# Designing a nanobody against a UmuC domain-containing protein

Target, a UmuC domain-containing protein from Gammaproteobacteria: MFAIVDVNSFYASCEKAFRPDLRDAPVVVLSNNDGCIIARSKEAKALGIRMGVPWFQVKKKNFPIKVNVLSSNYALYADMSNRVMTVLGTLAPRLEVYSIDEAFMDVSGVECSTDYEAFGQQVRSEVRAATGLTVGVGPTKTLAKSAQWSSKEWPQFMVRRLNRFF

Starting nanobody, numbered sequentially along the chain: QVQLQESGGGLVQPGGSLRLSCAASGSIYRIGDMGWYRQAPGKQREQVATIDSYGDTEYADSVKGRFTISRDNAKNTVYLQMNSLKPEDTAVYYCNALAFINRVILISSWGQGTQVTVSS

All structures and binding outcomes here are computed predictions, not measurements.

## R30Y/L106E/S108D

Problem: Does R30Y/L106E/S108D carry a predicted binding penalty?

Solution: Yes, so the starting design remains the incumbent. The variant has no reliable pose. Tyrosine cannot reproduce binder Arg30's salt bridges to target Asp101 and Glu102. The new acids replace a leucine resting on target Tyr11 and Ile38 and a serine bonded to target Asp34, so any of the mutations could be responsible.

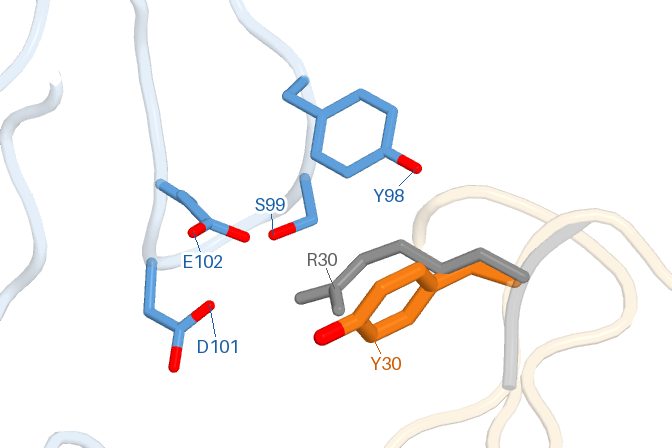
R30Y, overlaid on the earlier pose, with the old side chain gray, the new one orange, and target Tyr98, Asp101 and Glu102 blue. These views use one predicted model apiece and draw its polar contacts as dashes; the discussion ignores those that don't recur across predictions.

## V104P

Problem: What does V104P do to predicted affinity?

Solution: It lowers it, and the incumbent stays. In CDR3, Val104 nestles against target Tyr74 and Ile100 and makes a backbone hydrogen bond to target Tyr11. Proline lacks an amide hydrogen and constrains the loop, which may explain why no dependable pose emerges.

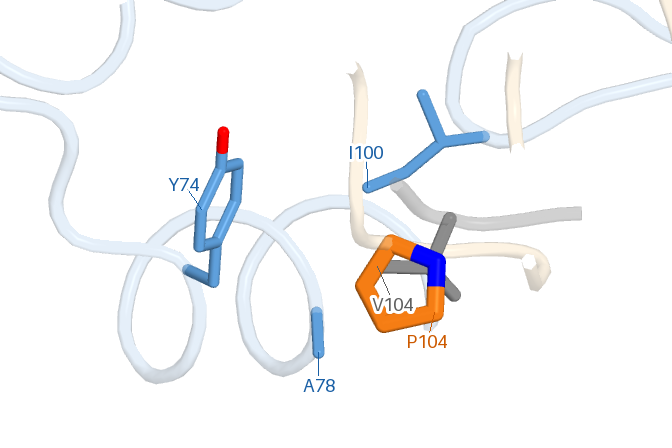
V104P with target Tyr74, Ala78 and Ile100.

## G32R

Problem: Is the G32R variant a stronger or weaker predicted binder than the incumbent?

Solution: Stronger, and G32R is carried forward. Gly32 in CDR1 makes no lasting contact, whereas arginine reaches the backbone of target Ile38 with a hydrogen bond. That added reach apparently outweighs the loss of binder Arg30's salt bridge to target Asp101.

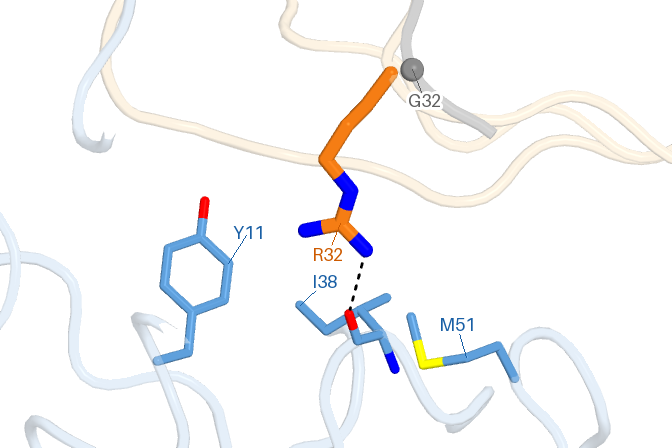
G32R with target Tyr11, Ile38 and Met51.

## S53T/Y54R/S108Y

Problem: Is the S53T/Y54R/S108Y variant modelled as a weaker or stronger partner?

Solution: Stronger, it appears, and all three mutations are kept. In CDR2, position 53 contributes little either way, while Arg54 trades tyrosine's contacts with target Ile4 and Glu102 for a salt bridge to target Asp6. In CDR3, Tyr108 gives up serine's bonds to target Asn33 and Asp34, lying instead against target Ile38 and Gly52 and hydrogen-bonding to the latter's backbone. The pose moves, and binder Arg32 switches from target Ile38 to Asp101 and Glu102. No single mutation can be credited.

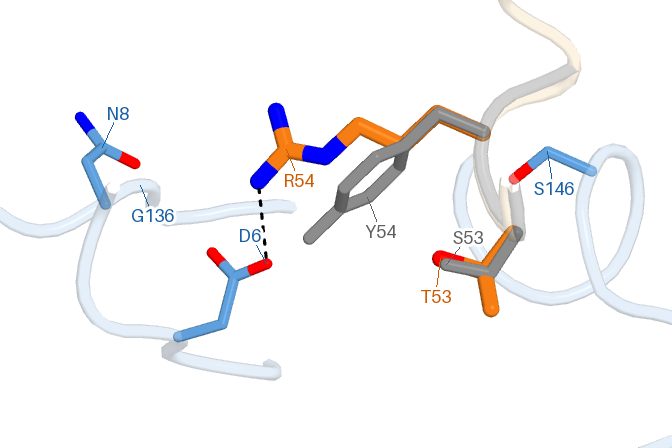
Y54R and S53T with target Asp6, Asn8 and Ser146, the old binder overlaid on the new pose.

## T53D/R54K/L98I

Problem: Is T53D/R54K/L98I expected to enhance or reduce affinity?

Solution: It is expected to reduce it sharply, and the incumbent stands. No trustworthy pose results. Asp53 adds negative charge beside the binder residue that pairs with target Asp6, lysine shortens that residue, and Ile98 reshapes a contact with target Ile38. Their effects cannot be separated.

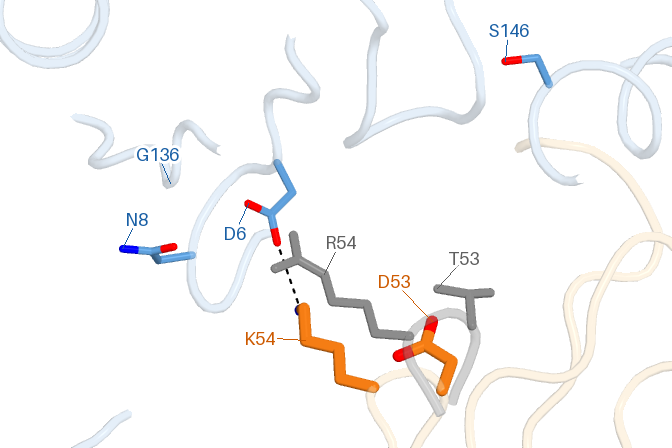
R54K and T53D with target Asp6, Asn8 and Ser146.

## R32G/T53S

Problem: Is any binding penalty predicted for R32G/T53S?

Solution: Yes, a large one, so neither mutation is kept. Glycine removes binder Arg32's salt bridge to target Asp101 and its contact with target Glu102, and the binder repositions. Position 53 has no stable contact before or after. Together with the G32R result, this points to arginine's loss as the likely cause.

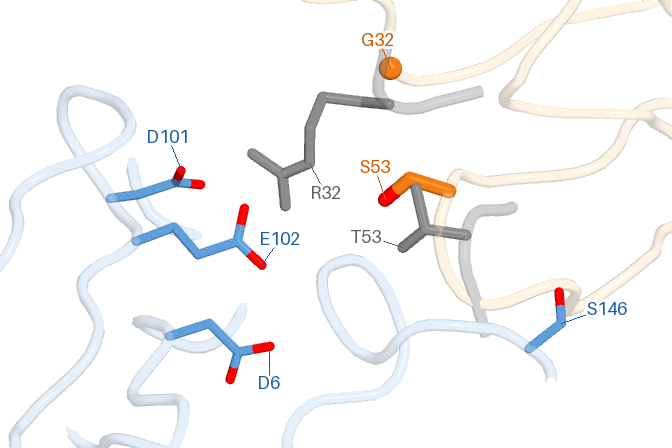
R32G and T53S with target Asp6, Asp101 and Glu102.

## D33L/M34W/R54L

Problem: How does D33L/M34W/R54L affect predicted affinity?

Solution: It leaves it about unchanged, and the incumbent holds. Binder Leu54 forfeits the salt bridge to target Asp6, while Leu33 in CDR1 turns a glancing contact with target Met51 into hydrophobic packing. Position 34 stays disengaged. In the altered pose, binder Tyr108 also meets target Cys36 and Ile37, so gains may offset losses.

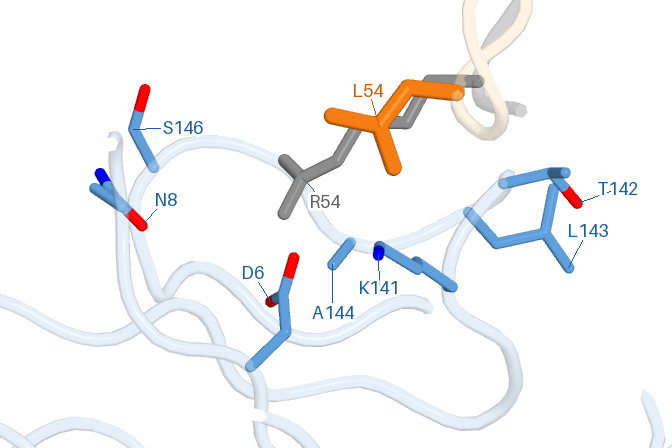
R54L with target Asp6, Asn8 and Thr142.

## T53S/F100W/Y108T

Problem: Is the T53S/F100W/Y108T variant predicted to bind more strongly or more weakly than the incumbent?

Solution: More weakly, so it is set aside. Binder Trp100 keeps phenylalanine's contacts with target Ser99 and Ile100 and adds a hydrogen bond to target Tyr11, while Ser53 only grazes the target. Thr108 leaves target Ile38 and Gly52 for Asn33, Asp34 and Cys36. As the pose changes, binder Arg32 loses target Asp101 and Glu102, which may add to the cost.

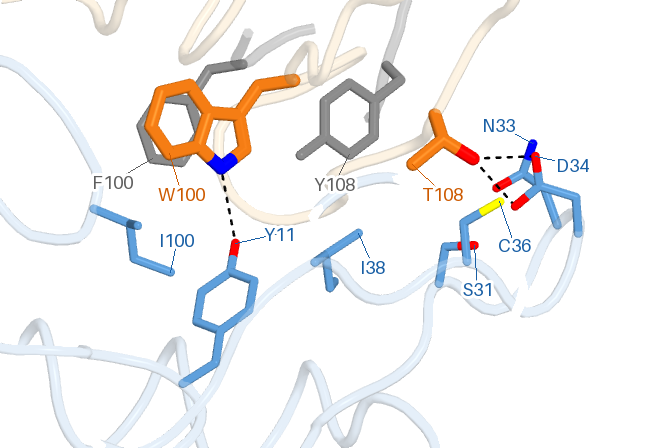
Y108T and F100W with target Tyr11, Asp34, Cys36 and Ile100.

## Y108T

Problem: Does Y108T make a weaker or stronger partner in the prediction?

Solution: Much weaker, it appears, and Tyr108 stays. Threonine contacts target Asp34 and Cys36 but loses the ring's packing on target Ile38 and Gly52 and the bond to that glycine's backbone. The binder resettles, loosening framework contacts too. This lone mutation shows that tyrosine matters here, and suggests that the previous variant's other mutations softened its loss.

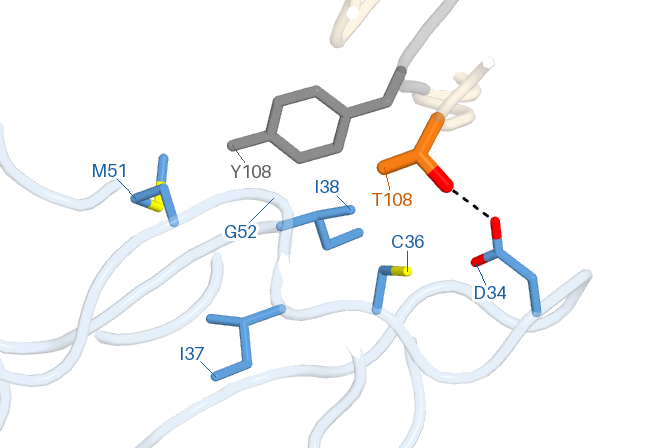
Y108T with target Asp34, Cys36, Ile38 and Gly52.

## T53S/R54Y/I107E

Problem: Should we expect T53S/R54Y/I107E to enhance or reduce affinity?

Solution: It is expected to enhance it, and this variant becomes the incumbent. Binder positions 53 and 54 regain their starting residues, with Tyr54 exchanging the salt bridge to target Asp6 for packing on target Ile4 and a hydrogen bond to target Glu102. Ser53 hardly reaches the target, and Glu107 in CDR3, like isoleucine before it, only brushes target Asn33. The pose moves, and the contacts do not clearly explain the gain.

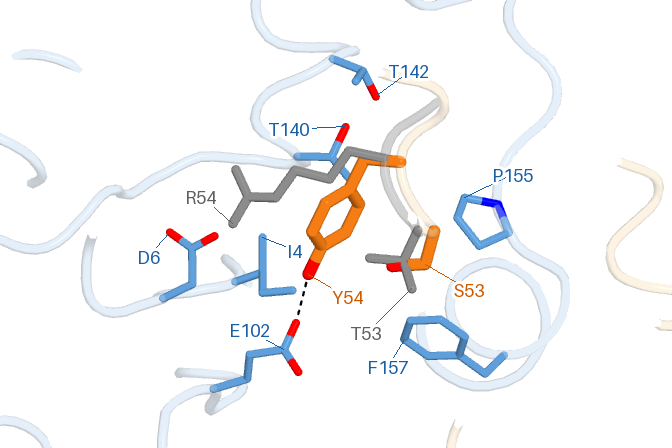
R54Y and T53S with target Ile4, Asp6 and Glu102, the old binder overlaid on the new pose.

## F100Y/L106K

Problem: Does F100Y/L106K bring a computed binding penalty?

Solution: None; it is a bonus, and both CDR3 mutations are carried forward. Tyr100 retains target Ser99 and Ile100, extends to target Tyr11 and hydrogen-bonds to target Asp101. Lys106 keeps leucine's contacts with target Tyr11, and its long chain also lies along target Ile38 and bonds to its backbone. In the adjusted pose, binder Arg30 bonds to target Tyr98 and binder Arg32 pairs with target Asp6. Both mutations combine packing with a polar tip, and either could drive the gain.

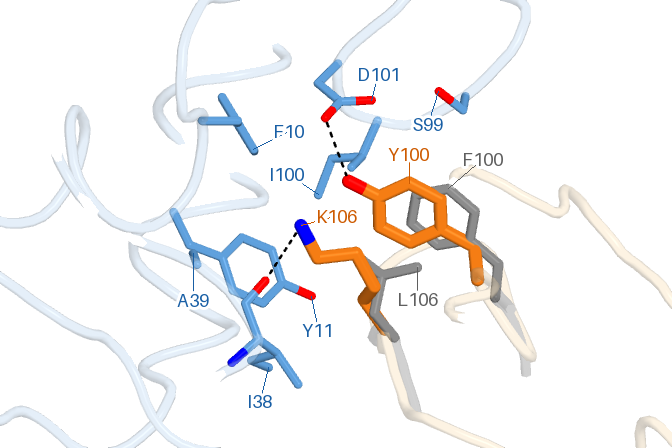
F100Y and L106K with target Tyr11, Ile38, Ile100 and Asp101.

## Y108I

Problem: What happens to predicted affinity with Y108I?

Solution: It drops steeply, and the incumbent is retained. Isoleucine still touches target Ile38 and Gly52 and adds target Cys36, but cannot hydrogen-bond to the glycine's backbone. The binder shifts, and its Arg30 loses the bond to target Tyr98. Hydrophobic contact alone seems insufficient at position 108.

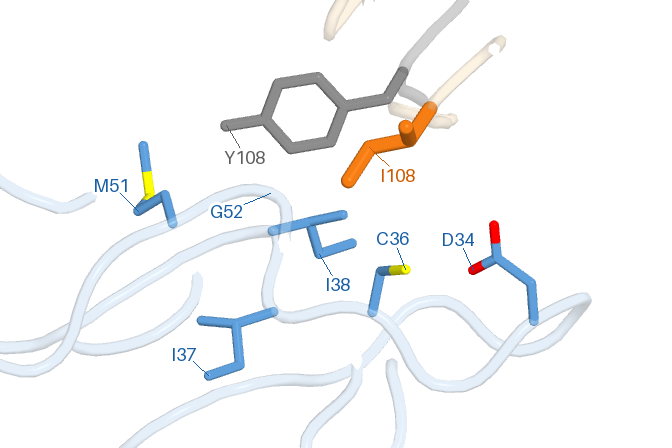
Y108I with target Cys36, Ile38 and Gly52.

## E58Q/L98I/Y108F

Problem: Is the E58Q/L98I/Y108F variant modelled as a stronger or weaker binder than the incumbent?

Solution: Far weaker, so nothing carries over. Gln58 in CDR2 loses glutamate's salt bridge to target Arg40 and its contact with target Arg50. Binder Ile98 no longer holds target Ile38. Phe108 rests on target Met51 and Gly52 but has no hydroxyl for the backbone bond. The pose changes and framework contacts fall away, leaving several plausible causes.

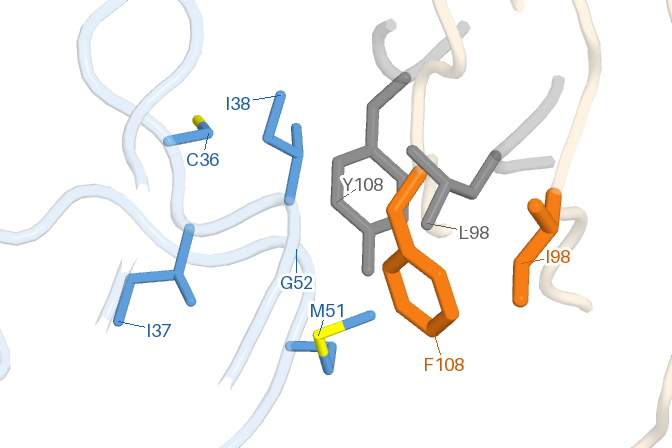
Y108F and L98I with target Ile38, Met51 and Gly52.

## Y100V/V104K/Y108F

Problem: Is the Y100V/V104K/Y108F variant a weaker or stronger predicted partner?

Solution: Considerably weaker, it appears, and the incumbent remains. Binder Val100 keeps only target Ser99 from tyrosine's broad footprint. Lys104 loses valine's snug fit against target Tyr74 and Ile100 and its backbone bond to target Tyr11. Phe108 preserves the packing but again lacks the hydrogen bond. In the displaced pose, a new salt bridge from binder Lys106 to target Asp101 apparently cannot compensate.

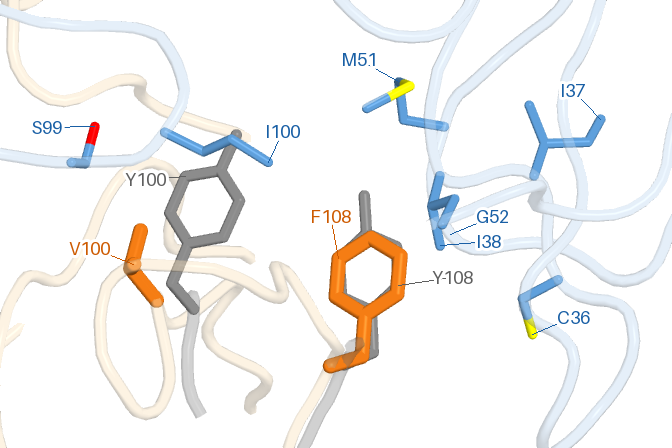
Y108F and Y100V with target Ile38, Gly52, Ser99 and Ile100.

## Y54K/Y100F/V104I

Problem: Is Y54K/Y100F/V104I expected to be affinity-enhancing or affinity-reducing?

Solution: It is expected to be reducing, so the incumbent stays. Binder Lys54 pairs with target Asp6 but abandons target Ile4 and Glu102, while binder Arg32 loses its own bridge to that aspartate. Phe100 gives up target Tyr11 and Asp101. Ile104 keeps valine's contacts and adds target Ala78, making it the least likely culprit.

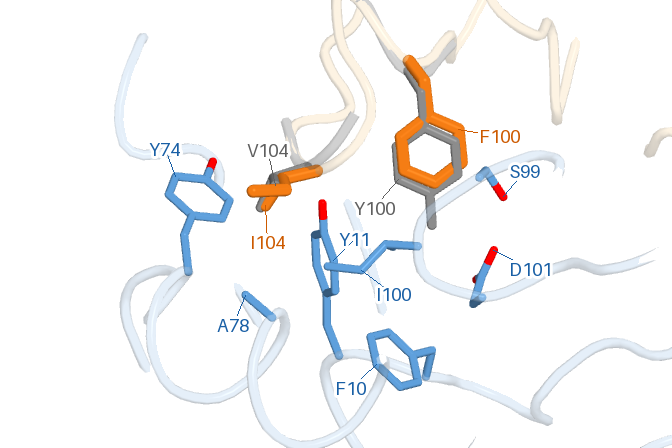
Y100F and V104I with target Tyr11, Tyr74, Ala78 and Asp101.

## What the target wants from a binder

The best design overall carries G32R/F100Y/L106K/I107E/S108Y. It has a confidently modelled interface and is predicted to bind far better than the starting nanobody.

Final sequence: QVQLQESGGGLVQPGGSLRLSCAASGSIYRIRDMGWYRQAPGKQREQVATIDSYGDTEYADSVKGRFTISRDNAKNTVYLQMNSLKPEDTAVYYCNALAYINRVIKEYSWGQGTQVTVSS

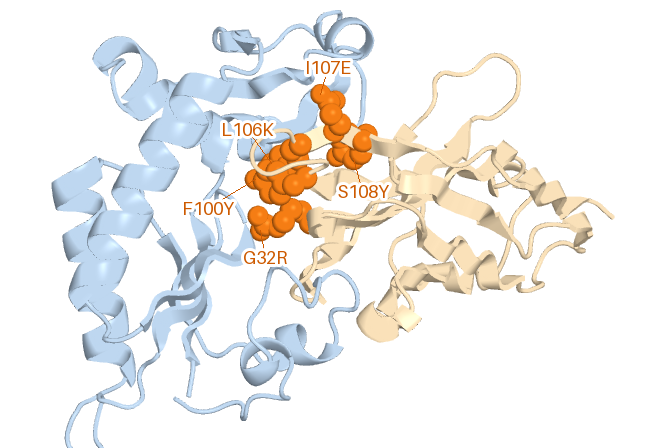
The final complex, with the target pale blue, the binder pale orange and side chains that differ from the start as orange spheres.

The predictions favor positive charge facing the target's acidic cluster: binder Arg32 pairs with target Asp6, Asp101 and Glu102, supported by binder Arg30. They also favor tyrosine at binder position 108, probably because it both covers target Ile38 and Gly52 and bonds to the glycine's backbone. Single mutations support Arg32 and Tyr108 directly.

Binder Tyr100 and Lys106, favored as a pair, likewise combine packing with hydrogen bonding around target Tyr11, Ile38 and Asp101. Binder position 104 appears to need a compact hydrophobic residue against target Tyr74 and Ile100, with its backbone free to bond. On less direct evidence, keep binder Leu98 on target Ile38, Glu58 opposite target Arg40, and Tyr54 by target Ile4 and Glu102. Binder Glu107 bonds to target Ser31 but sits near the like-charged target Asp34, so its value is uncertain.

The predictions argue against proline at binder position 104, glycine at 32, and threonine or isoleucine at 108. Phenylalanine at 108, lysine at 54, isoleucine at 98 and acids at 53, 106 or 108 also warrant caution, though each appears only alongside other mutations.